A binder that settles on the outside of a helix has to cover its nonpolar atoms while leaving its charged groups either paired or in water. That was the problem posed by a largely helical site on a Bacillales protein annotated as Bacteriocin-protection, YdeI or OmpD-Associated, of which the sequence here may be a single domain. The binder was a nanobody of 117 residues. All structures and all outcomes, whether gains, losses or ties in binding, were computational predictions rather than measurements.

Target sequence: MKFSRMVKLDDIYIIVGLKQQTVRKKSTASSQRVKDYIDDIPKIEEDLADVPKELAFYQSLTSGYKKDWARYVYSAKQEATREKRRQEMKEILSLGFKTKELYRQGK

Starting nanobody: QVQLQESGGGLVQAGGSLRLSCAASGSTSGINLMGWYRQAPGKQRELVAVIAGGATVYADSVKGRFTISRDNAKNTVYLQMDSLRPEDTAVYYCNANRPPFRGPEYWGQGTQVTVSS

In silico complex, binder last:
Amino acid sequence: MKFSRMVKLDDIYIIVGLKQQTVRKKSTASSQRVKDYIDDIPKIEEDLADVPKELAFYQSLTSGYKKDWARYVYSAKQEATREKRRQEMKEILSLGFKTKELYRQGK
Amino acid sequence: QVQLQESGGGLVQAGGSLRLSCAASGSTSGINLMGWYRQAPGKQRELVAVIAGGATVYADSVKGRFTISRDNAKNTVYLQMDSLRPEDTAVYYCNANRPPFRGPEYWGQGTQVTVSS
């Protein structure tokens, strides 16, 4: 079971990420479970470039929901898995669901 | 049912500006994505801009020149078009969606924008 828990980050953390594209907060551990994937949000936006309605919807989400999608796609190590998750993400966003969990509950 | 009515089109010289408006009326609750498309003669309809919850996406050809905005109290979306070029000449269509975004959508009848050199 993947963690769907979001770590709420204050505005200072988000601002630092936006201001310094190459600067990230120092990880407190090497664990993948503490990574918040904020630096992968621009990659998600690139992945959605061919679906502009879904992109606009994604961009309208709170920081936590954006990071959840980034985690879902980019925590996968294999490119084939990442591509499957990108296509799933596009489908779920096209249906107007903010998360995969909300999509599962609405089914 | 939702009705979309565009206004603000017309003839303008290159380098000029126009502001398009699209008023939504009828059963508008749940419409969370609105946008502008355009169709030039002999071409397929193409996306110009979309807005969802204040977030905006633009076609590359209009970035920096066009601005989409929305007044939720009036259920109206705007397209401010600056630095207009002859290649912006098209019929501009307002579009609105409830989820699913790939399903049924609402379209206006279009407003002509003509940019002369």

Residues are numbered sequentially along each chain, not by an antibody scheme. In the starting model, the nanobody's CDR2 lay along the target helix from P52 to S60, while CDR3 reached target residues S94 to G96. Target K53 was surrounded by residues from CDR1, CDR3 and the framework. Each mutant was made from the best design so far, the current lead, and compared with it.

The first mutant, E105A in CDR3, was strongly disfavored by the calculation. Binder E105 had formed a salt bridge with target K53, and with alanine in its place no reliable complex could be modelled. A methyl group cannot balance a lysine's charge, so the pairing was probably an important anchor. E105 was kept.

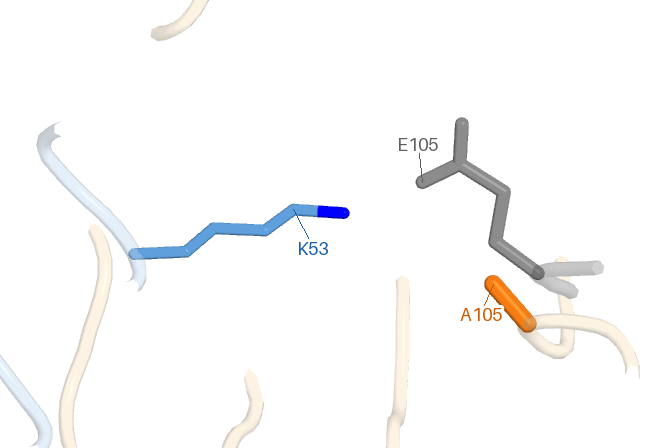
E105A beside target K53, with the old side chain in gray, the new one in orange and target residues in blue. Dashes in these pictures mark polar contacts in a single prediction; the discussion ignores those that don't recur across predictions.

A52V, in CDR2, gave a large predicted gain. The alanine had rested against target A56, and valine kept that contact while also reaching target F57. Its extra methyl groups plausibly filled space beside the aromatic ring and buried more nonpolar surface. This mutant became the current lead.

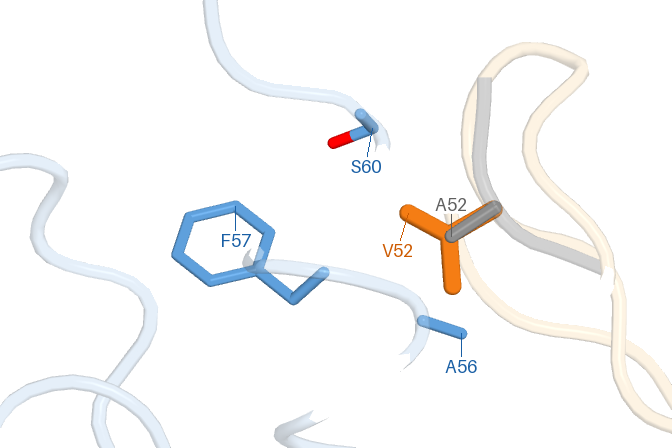
A52V with target A56, F57 and S60.

With P99A in CDR3, predicted affinity was lower. Proline had lain against target G96, whereas alanine made no persistent contact, and the salt bridge from binder R102 to target E54 also disappeared. Proline restricts the backbone, so it may have been holding the loop in a useful shape. The edit was dropped.

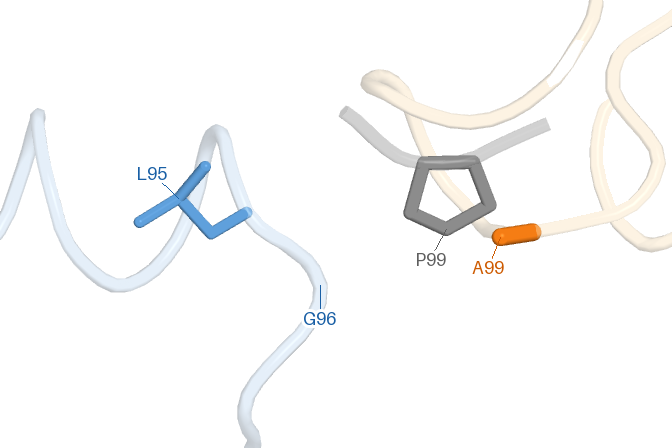
P99A with target L95 and G96.

F101L, further along CDR3, underperformed in silico. Phenylalanine had contacted target K53, F57 and S94, and its backbone had hydrogen-bonded to that of S94. Leucine preserved the hydrogen bond and the K53 and S94 contacts, but touched E54 in place of F57. Losing the contact between aromatic residues was a likely cost, and F101 stayed.

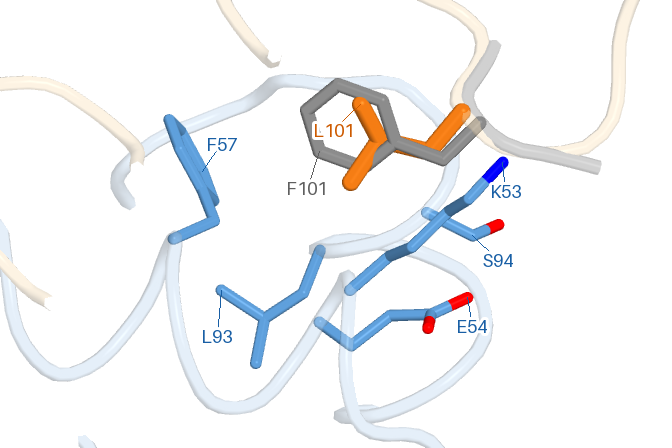
F101L with target K53, E54, F57, L93 and S94.

The CDR1 edit L33W was predicted to destabilize the complex severely. Leucine had lain against target K53, whose hydrocarbon stem suits a nonpolar neighbor. The tryptophan mutant had no trustworthy binding pose, so its contacts could not be read, but the indole may have been too bulky for the space. Leucine was retained.

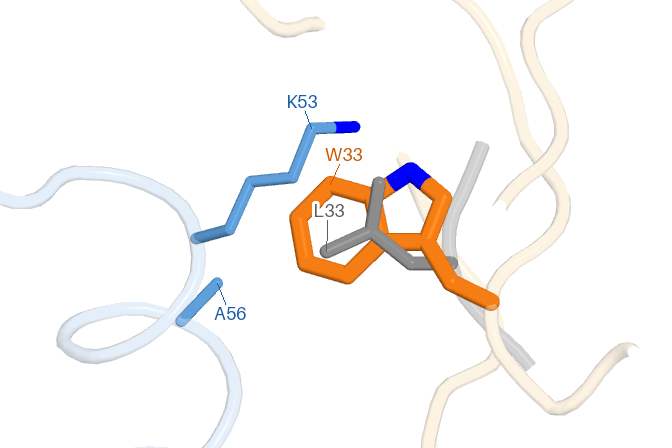
L33W with target K53 and A56.

V50K, in CDR2, brought a large predicted loss. Valine had only grazed target P52, K53 and A56, yet with lysine the model could not place the nanobody with confidence. A long, positive side chain would presumably be ill suited to a spot bordered by nonpolar residues and another lysine. The lead was unchanged.

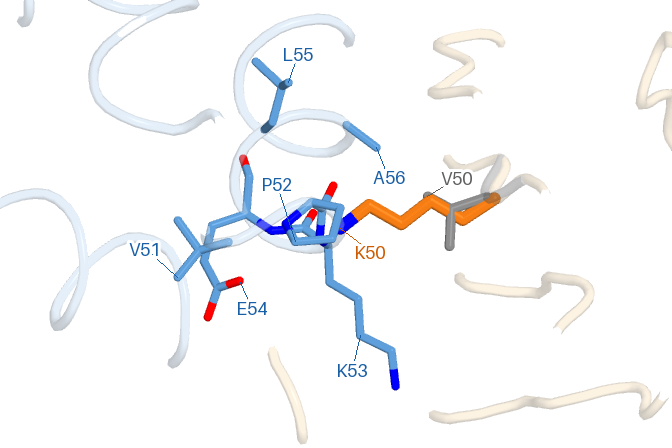
V50K, laid onto the earlier design's pose, with target V51, P52, K53, E54, L55 and A56.

T56A, also in CDR2, was favored by the calculation. Threonine and alanine alike made only glancing contact with target Q59, and the hydrogen bond from binder N95 to target K53 was lost. These contacts did not explain the improvement. The edit was carried forward, making A52V/T56A the current lead.

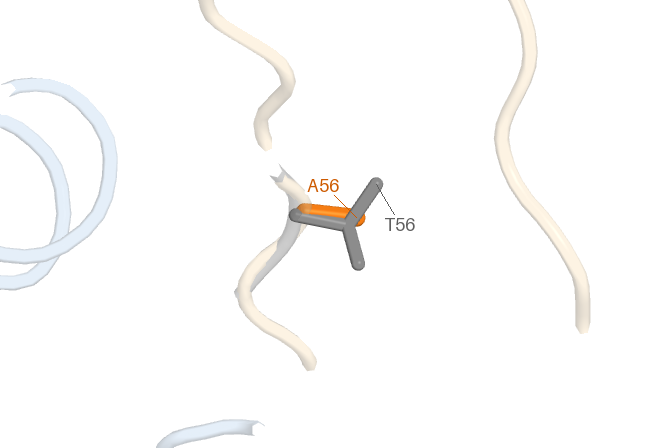
T56A, with the old binder laid onto the new pose and no target residue close enough to be drawn.

Predicted affinity was far lower for V50D. Valine had brushed target P52 and A56, and aspartate brushed K53 as well, without forming a salt bridge. Binder N95 regained its hydrogen bond to K53 and binder N97 pressed against that lysine, but binder V57 came away from target P52 and binder P100 from target L95. Since both charges had now fared badly at binder position 50, the likelier problem was the cost of partly burying any charge there. Valine remained.

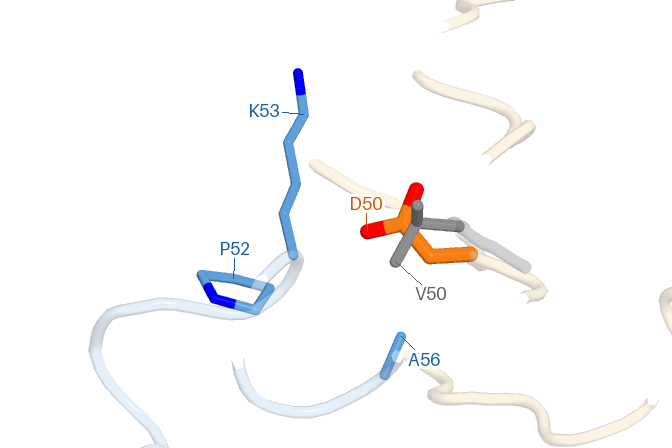
V50D with target P52, K53 and A56.

G53L, in CDR2, underperformed the current lead in silico. The binder's glycine had scarcely reached target S60. Leucine made firm contact with it, but the neighboring binder V52 lost the contact it had with S60 in the lead. The larger side chain may simply have displaced a useful neighbor, or the loop may have needed glycine's backbone freedom. The edit was not kept.

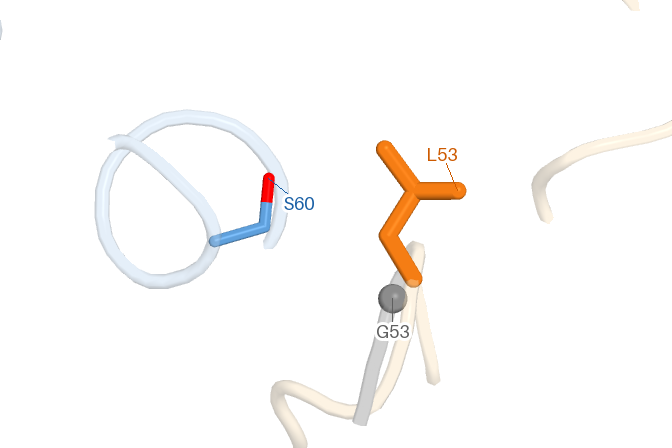
G53L with target S60.

F101L was tried again, now on A52V/T56A, and was again disfavored by the calculation. As before, leucine held on to target K53 and S94, backbone hydrogen bond included, and exchanged F57 for E54. The repetition supported the inference that the phenyl ring contributed something a smaller aliphatic group could not. Phenylalanine was retained.

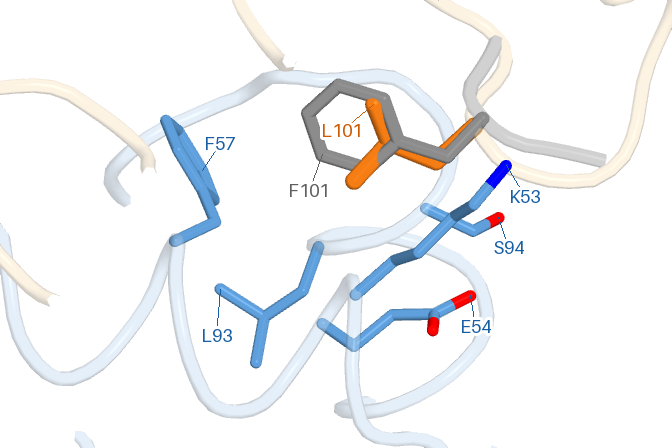
F101L with target K53, E54, F57, L93 and S94.

A large predicted loss followed from L33Y. Tyrosine kept leucine's contact with target K53 and added one with F57, while binder V52 parted from target S60. As with tryptophan, the ring may have crowded the interface, so that touching F57 came at the expense of the surrounding fit. The mutant was set aside.

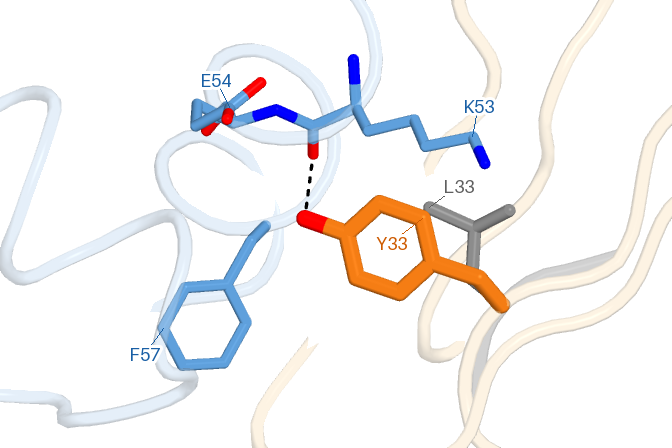
L33Y with target K53, E54 and F57.

Y58K, in CDR2, left predicted affinity essentially unchanged. Neither tyrosine nor lysine engaged the target consistently, which probably explained why a new charge was tolerated here when it had been so costly at binder position 50. The current lead stood.

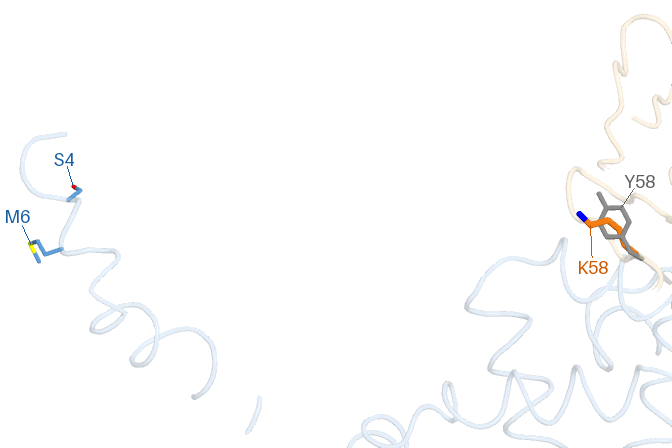
Y58K with target S4 and M6.

The adjacent edit A59S was likewise neutral in the calculation. The binder's alanine had no lasting contact with the target, and the serine hydroxyl found no partner there either. It was not carried forward.

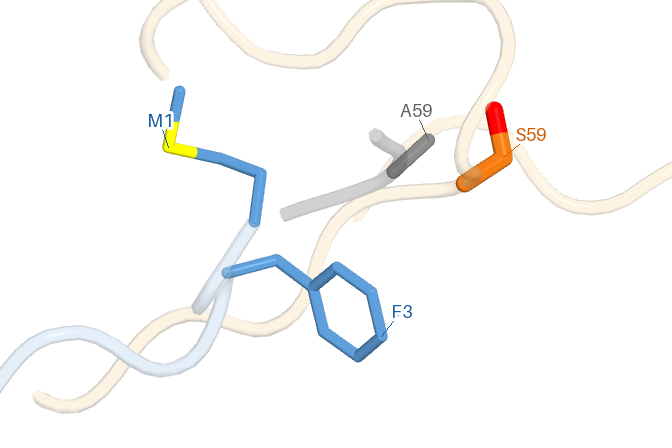
A59S with target M1 and F3.

L33F underperformed by a wide margin in silico. Phenylalanine still lay against target K53, the hydrogen bond from binder N95 to K53 returned, and binder F101 gained contact with target E54. However, binder V52 lost target S60 and binder R102 lost target S94. Tyrosine's hydroxyl was therefore unlikely to have been the main difficulty, and the size and rigidity of an aromatic ring better fitted all the results at this position. L33 stayed.

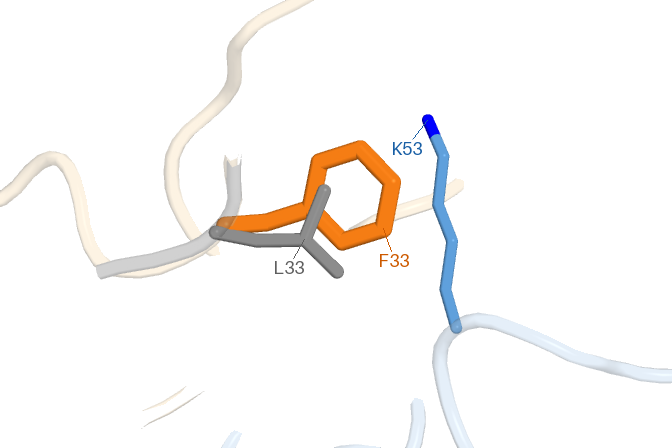
L33F with target K53.

N32L, in CDR1, was predicted to stabilize the complex. Asparagine had made no sustained contact, whereas leucine settled against target F57. The nanobody shifted its pose, and binder F101 came into contact with target E54. Replacing a polar amide with hydrocarbon probably extended the nonpolar cover that binder V52 and F101 already gave F57, although the shift may also have contributed. N32L/A52V/T56A became the current lead.

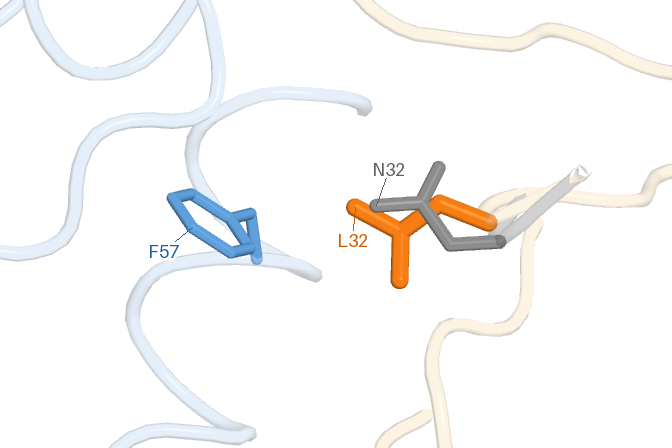
N32L with target F57.

On this background, P99A was heavily disfavored by the calculation. Proline's close contact with target G96 gave way to faint contacts with L95 and G96, and the pose moved. No loss of the binder's R102 salt bridge appeared this time, so that bridge alone could not account for proline's value. Loop shape and the fit against G96 remained the more plausible reasons, and proline was kept.

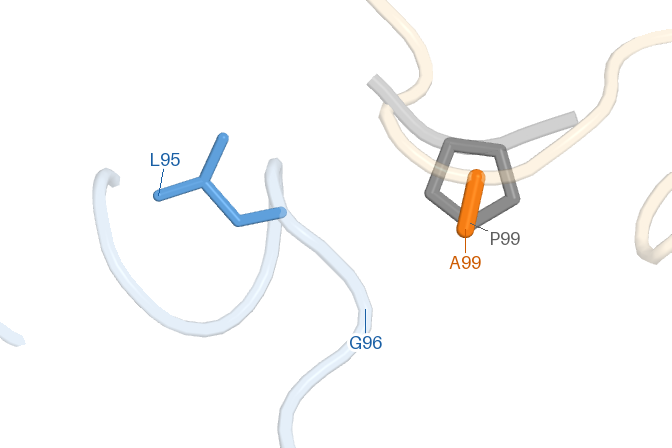
P99A with target L95 and G96, with the old binder laid onto the new pose.

For P99R, predicted affinity was also much lower. Arginine only skimmed target G96, and the pose shifted. Binder F101 drew away from target K53 and E54, and binder R102 lost its salt bridge with E54 while gaining contact with target L95. Neither a small side chain nor a long, charged one could stand in for proline, consistent with its ring organizing CDR3. The edit was discarded.

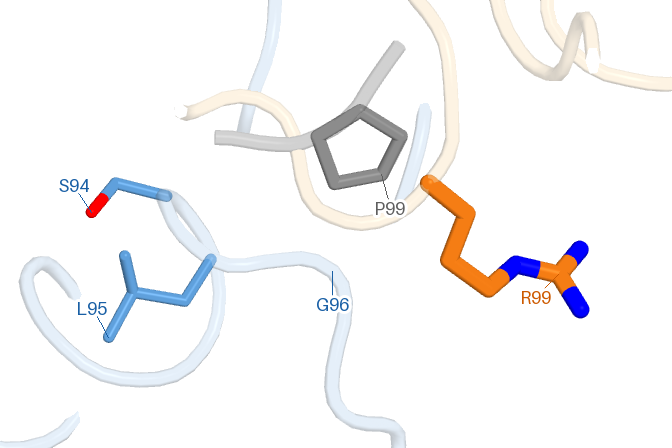
P99R with target S94, L95 and G96.

The best design overall was N32L/A52V/T56A. It far outperformed the starting nanobody in silico, and its interface was modelled with confidence.

Final nanobody: QVQLQESGGGLVQAGGSLRLSCAASGSTSGILLMGWYRQAPGKQRELVAVIVGGAAVYADSVKGRFTISRDNAKNTVYLQMDSLRPEDTAVYYCNANRPPFRGPEYWGQGTQVTVSS

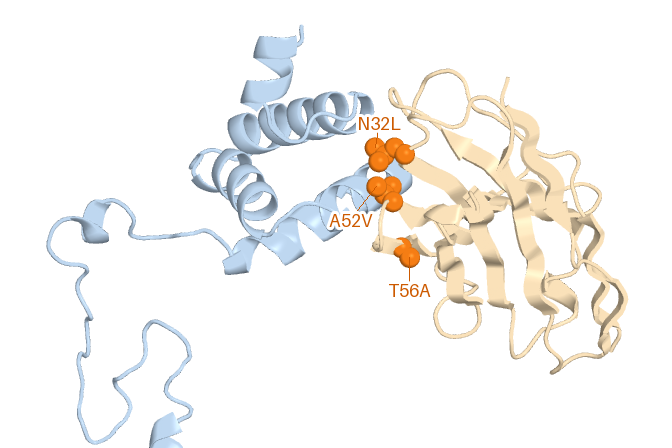
The whole final complex, with the target in pale blue, the binder in pale orange and the side chains that differ from the start as orange spheres.

The predictions favored a binder that served target K53 and F57 together. K53 called for an acidic partner at binder position 105 and an aliphatic leucine at 33, and it also hydrogen-bonded to binder N97. F57 was best covered by leucine at 32, valine at 52 and phenylalanine at 101. In CDR3, proline was preferred at 99, beside target G96, while F101 made the backbone hydrogen bond to target S94 and R102 paired with target E54. Binder L47, A55, V57 and P100 completed the modelled interface but were never varied.

Alanine was favored over threonine at binder position 56 for no evident reason, and positions 58 and 59 were indifferent to the edits tried. Elsewhere in the binder, the calculations argued against aromatic rings at 33, either charge at 50, leucine at 53 or 101, and removal of P99 or E105. Added nonpolar bulk was favored where it reached target F57 from positions 32 and 52, but a new contact was no guarantee of a predicted gain when it disturbed those already in place.